The target was a META domain-containing protein from Flavobacterium. Its binding site was a patch of beta strands and neighbouring loops, met by an 80-residue minibinder.

Target sequence: MKKGIFSIFAAALALTSCSDDDNGNNANITVQALTNTITNQTWRVTSFTEDGIDHTSDFTGYNFTFDDNNTVSATNGTNTYSGIWTITEDDDDSDDSVDSSNPDFYIMFAEPETFTELTEDWDPIERTGNKVRLRHVSGGDGGTDYLTFERNAN

Starting binder sequence: MLSSEELYEIVLEKLEEEGLEPPDGDYQEAPGEDDSKDLIFFDKDKKGMALAVQKGDKIRIVYKDKNGNVYKFTIDLKEL

In silico complex, binder last:
């Protein structure tokens, strides 16, 4: 269970956030907030691990643009690859109250092989104005993948 | 190189041949290199989706159905 710390992100005196990494900034990640964040400017992969193995260097130099038509493109100035992204509600239960479950952040690429590894139904675990951290827990023996995008300066 | 409409029609036929329900929304062109043609298409409700990339004589397709199942296909135009 990964939702025990997800509380209202109110400015309830960020003074308690001497450590800004207890996920208070993203305690209430919504579809709208995450979408607004990720579609703003360009992003780079700053961390990608698969079951503890670091593959971040496969994405060196690539800048990602998430377009509001659900296209994501990545380019290093020489190569360009396109994919699909969506951010949707995590559960399919209908209710008439606000659901605090984190959304699903789906990413899909068809090529090259290194980019196909980004294809996953990601769980957002952190969102700030310039950082999005994603996690996927594989079936089986609990291999865990992490993916972090950070917004490029300006 | 195929036109975007030709590529789209080939992808729809492939999905139907595999017994899958093709996404019912219009395709969108996506950026790629000069020798690449990339199409993205969704169901109108955005639940099912497909990505098709042609480079040379090969078309790579990744399709996700409304239940989240992912299918991958490669079409080799040289075999036509």
């Amino acid at each position: 269970m990964k939702k025990g710390i997800f509380s209202i992100f109110a400015a309830a005196l960020a003074l308690t956030s001497c450590s800004d990494d207890d996920n208070g900034n993203n305690a209430n990640i919504t579809v709208q907030a995450l979408t607004n964040t990720i579609t703003n400017q360009t992003w780079r992969v700053t961390s990608f691990t698969e079951d503890g193995i670091d593959h971040t260097s496969d994405f060196t130099g690539y800048n990602f643009t998430f377009d509001d038509n659900n296209t994501v493109s990545a380019t290093n100035g020489t190569n360009t690859y396109s994919g699909i992204w969506t951010i949707t509600e995590d559960d399919d239960d209908s209710d008439d109250s606000v659901d605090s479950s984190n959304p699903d952040f789906y990413i899909m690429f068809a090529e090259p092989e290194t980019f196909t590894e980004l294809t996953e139904d990601w769980d957002p675990i952190e969102r700030t104005g310039n950082k999005v951290r994603l996690r996927h827990v594989s079936g089986g023996d609990g291999g865990t993948d992490y993916l972090t995008f950070e917004r490029n300066a300006n | 190189m195929l036109s975007s409409e030709e590529l789209y029609e080939i992808v729809l036929e492939k999905l139907e041949e595999e017994g899958l329900e093709p996404p019912d929304g219009d395709y969108q062109e996506a950026p790629g290199e000069d020798d690449s043609k990339d199409l993205i298409f969704f169901d109108k409700d955005k639940k099912g989706m497909a990505l098709a990339v042609q480079k040379g004589d090969k078309i790579r397709i990744v399709y996700k159905d409304k239940n989240g199942n992912v299918y991958k296909f490669t079409i080799d135009l040289k075999e036509l």

On the target, the site included hydrophobic I84, Y106 and M108, polar N70, T71, T80 and S82, and a loop carrying F109, A110 and E111. All structures and effects described here were predicted, and none came from binding measurements. Each variant was built by replacing binder residues in the working design, the best one so far, and was compared with it.

With V to W at position 62 installed, the binder was predicted to be far inferior. V62, on its third strand, had packed against target M108 and A110. No reliable pose emerged with W, suggesting too little room for its large ring.

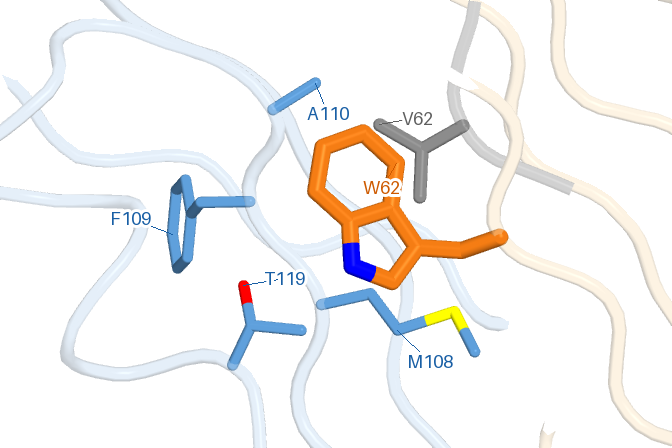
V to W at position 62 near target M108 and A110, with the old side chain gray, the new one orange and target residues blue. Each close-up shows one of several predicted models, with close polar atoms joined by dashes; the discussion ignores those that don't recur across predictions.

Once K to R at position 46 and V to I at position 62 were made, the modelled interaction was about as strong as before. The binder's loop residue 46 traded a hydrogen bond to target N70 for one to the backbone of N69, while I62 kept the packing on target M108 and A110. Neither replacement was kept.

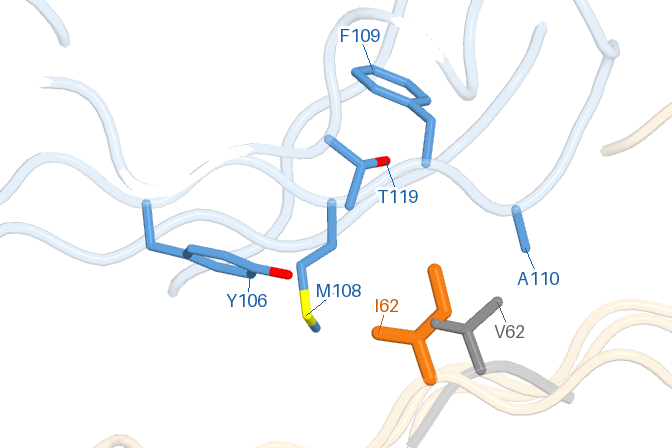
V to I at position 62, with target Y106, M108 and A110.

Following R to E at position 60, the binder was expected to bind far more weakly. Its third-strand R60 had only grazed target A110, yet the variant had no dependable pose. Reversing the charge near target E111 may have introduced repulsion.

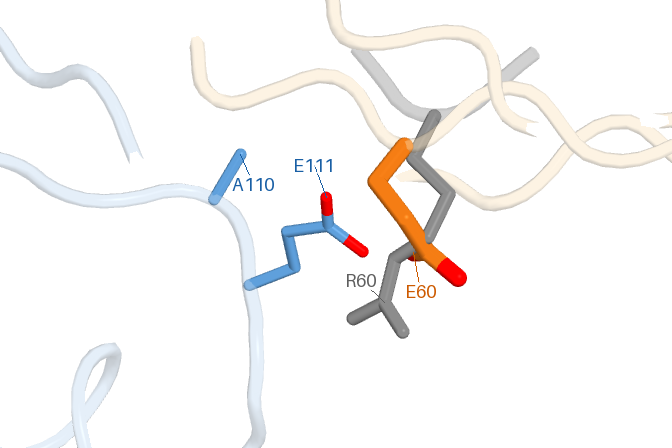
R to E at position 60, with target A110 and E111.

Relative to the working design, G to L at position 32 seemed to disfavor the predicted complex. The binder's loop glycine had hardly reached target T80. Leucine packed on target T71, S82 and G83, but the pose shifted, and binder I40 and M49 lost contact with target T71 and I84, respectively.

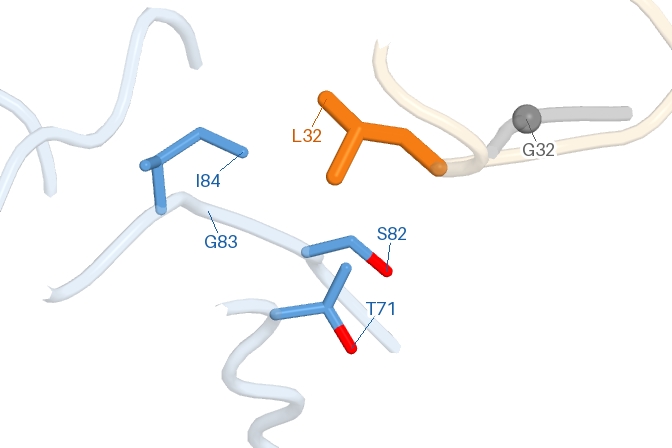
G to L at position 32, with the old binder laid onto the new pose beside target T71, S82 and G83.

V to K at position 53 rendered the binder far less potent in the prediction. V53, on its second strand, had packed against target E111. Lysine might have paired with that acid, but no credible pose was found, perhaps because the site suited a nonpolar side chain.

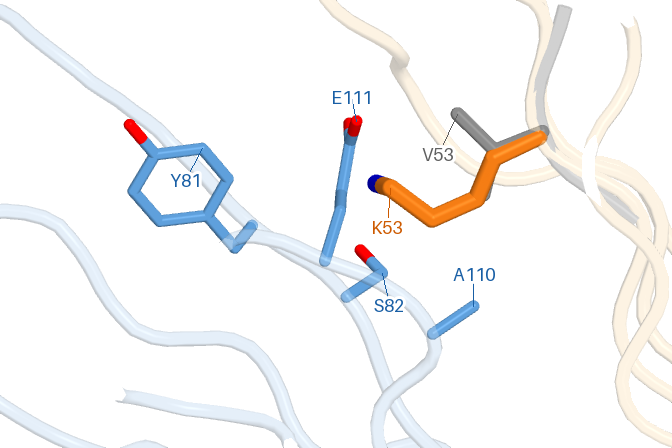
V to K at position 53, with the variant laid onto the earlier pose beside target A110 and E111.

For L to A at position 51, the predicted binding was essentially unchanged. This second-strand residue gave up target F109 and A110 and packed on I84, while binder E33 gained contact with target T80. Leucine's bulk appeared dispensable, though the working design retained it.

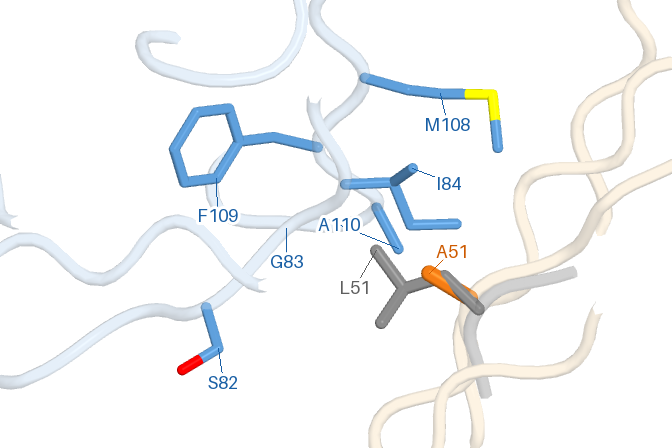
L to A at position 51, with target I84, F109 and A110.

With E to S at position 33 and K to R at position 64 installed, the binder was predicted to be superior. In the binder's loop, E33 had only brushed target N79 and T80, whereas S33 hydrogen-bonded to the T80 backbone, including through its own backbone. On the third strand, R64 kept lysine's contact with target Y106 but not M108. The new bonds offered a plausible reason, although neither replacement was tested alone. Both entered the working design.

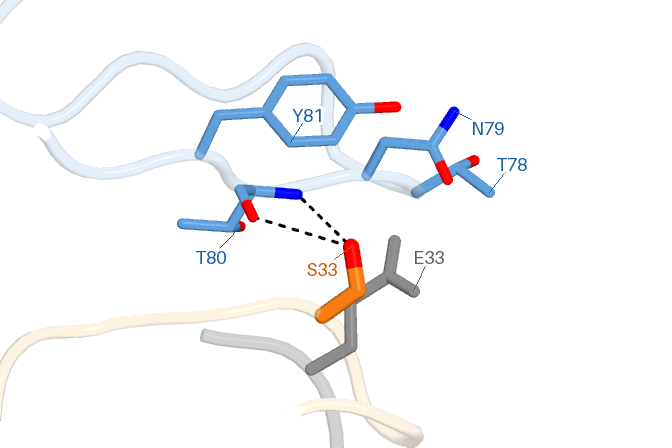
E to S at position 33, with target N79 and T80.

Once M to W at position 49 and V to A at position 53 were made, the computed interaction was severely undermined. On the binder's second strand, M49 had lain against target I84, Y106 and M108, and V53 against E111. The variant had no trustworthy pose, possibly from crowding at 49, lost packing at 53, or both.

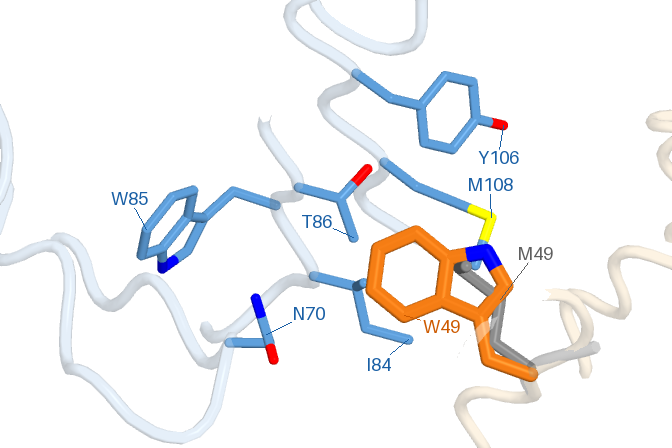
M to W at position 49, with the variant laid onto the earlier pose beside target I84, Y106 and M108.

Following S to L at position 33 and V to A at position 62, predicted binding was weaker. Binder L33 packed on target T80 without serine's hydrogen bonds, and A62 still touched target M108 and A110 with less surface to offer. Either could have been responsible, and new contacts elsewhere did not compensate.

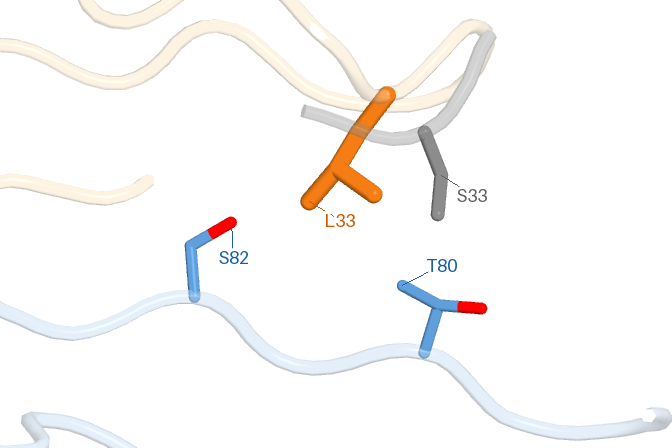
S to L at position 33, with the old binder laid onto the new pose beside target T80 and S82.

Together, A to L at position 30 and L to V at position 51 appeared to disfavor the modelled complex. In the binder's loop, L30 packed on target T71 and S82, which alanine had scarcely touched. V51 lost target F109, kept A110 and added I84 and M108. Binder I40 left target T71 and binder S33 lost a hydrogen bond to target T80, so the new packing may have displaced useful contacts.

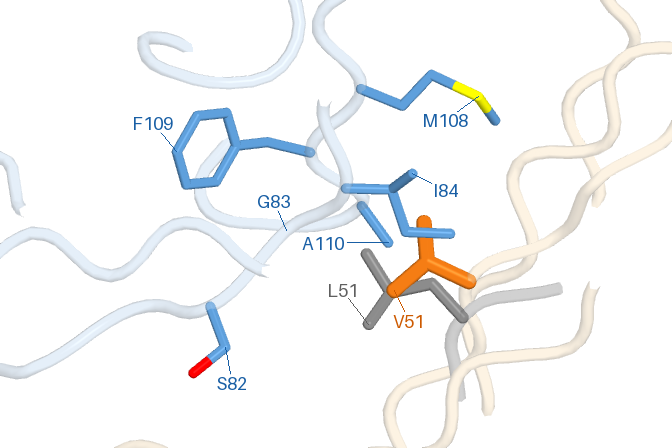
L to V at position 51, with target I84, M108, F109 and A110.

L to F at position 51 with V to I at position 62 made the binder less potent, as computed. Its F51 moved from target F109 and A110 to S82, G83 and I84, while I62 preserved valine's contacts. Binder S33 again lost a bond to target T80. Since I62 had been tolerated in another pairing, the aromatic ring was the likelier cause.

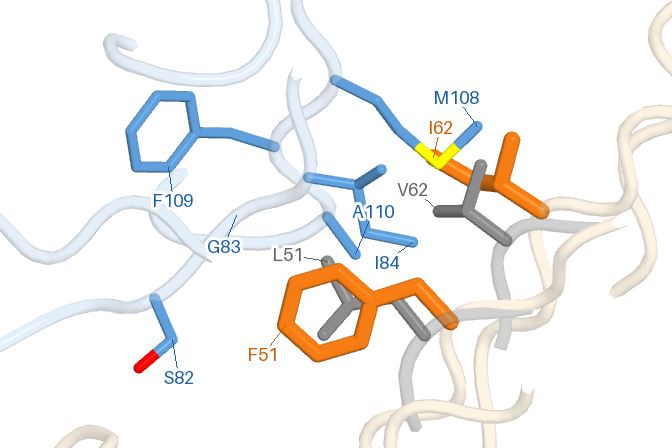
L to F at position 51 and V to I at position 62, with target S82, I84, M108 and A110.

For Q to E at position 28 with V to L at position 70, the prediction was little change in binding. The binder's loop residue 28 lost its faint contact with target N69 and T71. On its fourth strand, L70 packed on target Y106, M108 and E120, where valine had just reached Y106. That gain may have offset the loss of binder S33's hydrogen bonds to target T80. The working design stayed as it was.

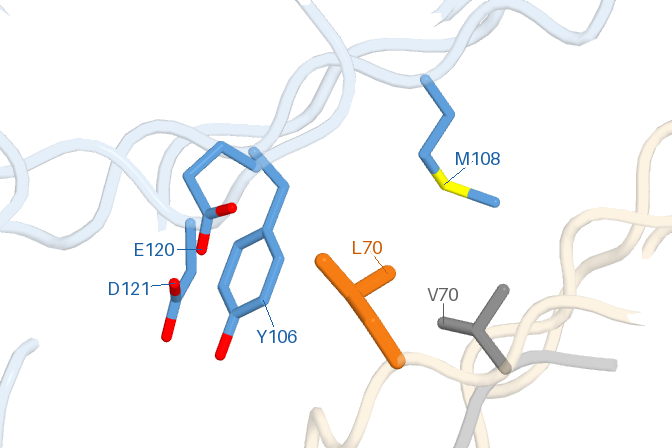
V to L at position 70, with target Y106, M108 and E120.

With P to N at position 31 installed, the binder was expected to be inferior. Its N31 kept the backbone hydrogen bond to target S82 but lost proline's packing on S73, and binder S33 lost a bond to target T80. Proline's rigid ring may have held this loop in register.

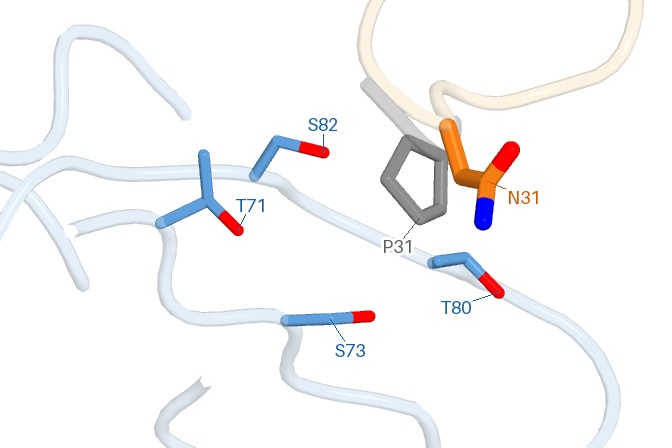
P to N at position 31, with target S73, T80 and S82.

Once G to Y at position 32 was made, the predicted interaction weakened. Tyrosine found no lasting target contact, the pose shifted, and binder P31 and S33 lost their hydrogen bonds to target S82 and T80. As with leucine, a large side chain seemed incompatible with the loop's original placement.

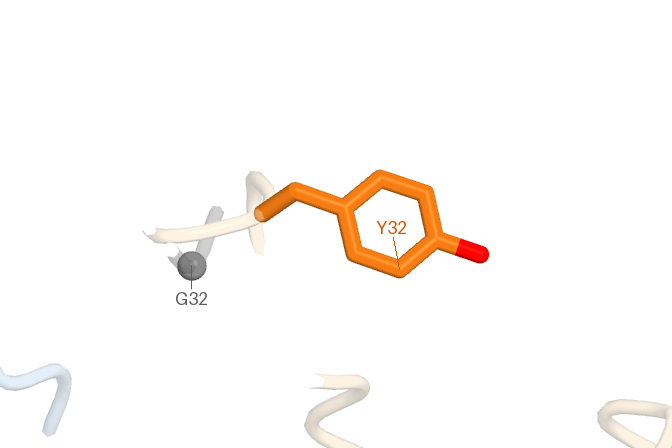
G to Y at position 32, with the old binder laid onto the new pose and no target residue close enough to draw.

Following P to Q at position 31 and V to L at position 53, the binder bound more weakly in the model. Its Q31 lost the packing on target S73 and the bond to S82, while L53 reached target A110 as well as E111. Binder S33 lost a bond to target T80. The resemblance to the N31 variant pointed toward the missing proline, without excluding a cost from leucine.

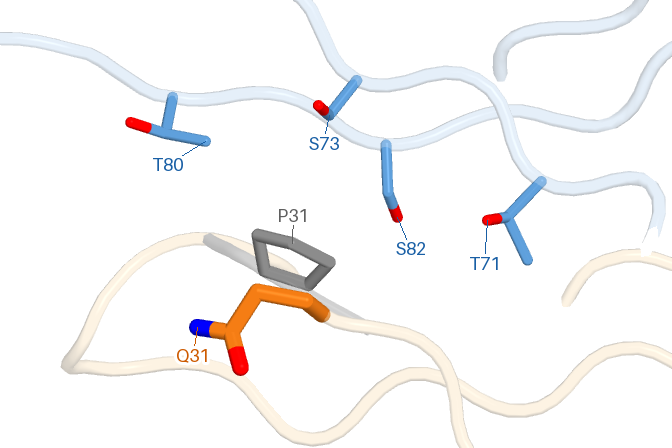
P to Q at position 31, with target S73, T80 and S82.

Relative to the working design, F to M at position 42 strongly favored the predicted complex. This first-strand residue packed on target N70 and I84 both before and after, and binder K46 gained packing on N70. The contacts hardly explained so large an effect, though flexible methionine may have fitted better than a rigid ring. M42 joined the working design.

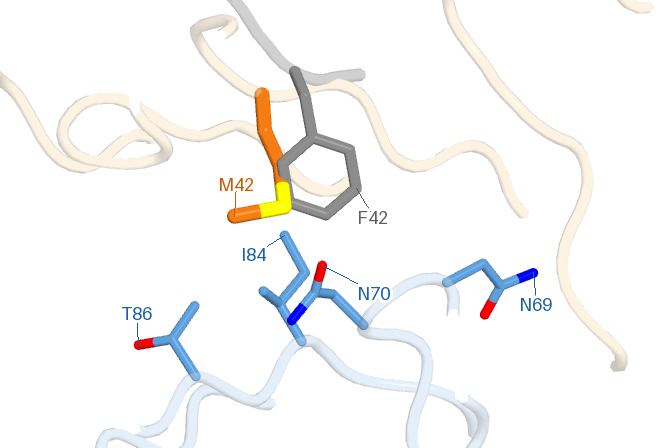
F to M at position 42, with target N70 and I84.

S to A at position 33 lowered the binder's expected potency. Alanine made only marginal contact with target T80, the hydrogen bonds there disappeared, and binder P31 came off target S73. Serine's hydroxyl therefore seemed to help seat the loop.

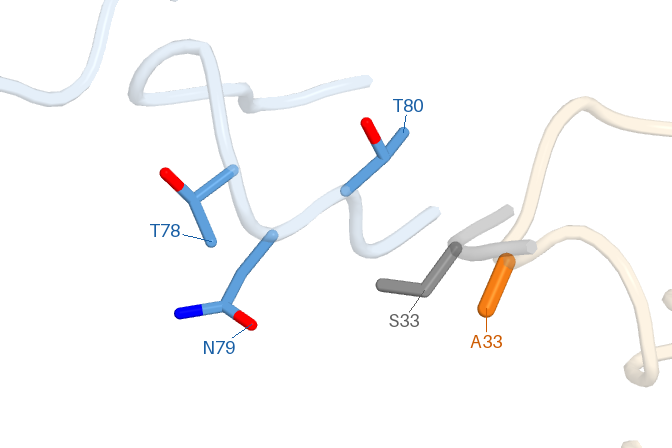
S to A at position 33, with target N79 and T80.

The best design overall carried E to S at position 33, F to M at position 42 and K to R at position 64. It had a confidently modelled interface and was predicted to bind far better than the start.

Final binder sequence: MLSSEELYEIVLEKLEEEGLEPPDGDYQEAPGSDDSKDLIFMDKDKKGMALAVQKGDKIRIVYRDKNGNVYKFTIDLKEL

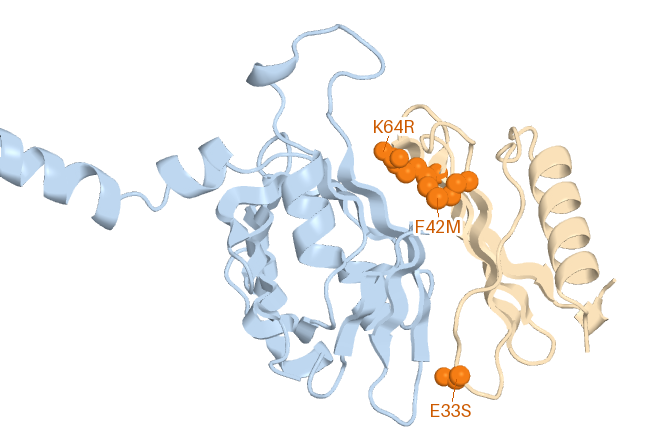
The whole final complex, with the target pale blue, the binder pale orange and the side chains that differ from the start as orange spheres.

The predictions favored moderately sized nonpolar side chains on the binder's strands: I40 and M42 against target I84, M49 against I84, Y106 and M108, and V62 against M108 and A110. Binder position 51 accepted leucine or alanine. Around this core, binder K46 hydrogen-bonded to target N70, binder K55 formed a salt bridge with target E111, and binder R64 lay on target Y106, though none was tested alone. Along target T80 and S82, the preference was for a binder loop with rigid P31, small G32 and hydrogen-bonding S33.

The predictions argued against bulk at binder position 32, tryptophan at 62, lysine at 53, glutamate at 60 and the loss of proline at 31. Large aromatics at 49 and 51 were also suspect, but appeared only in paired replacements. Added packing generally did not help when it cost the loop its hydrogen bonds to the target.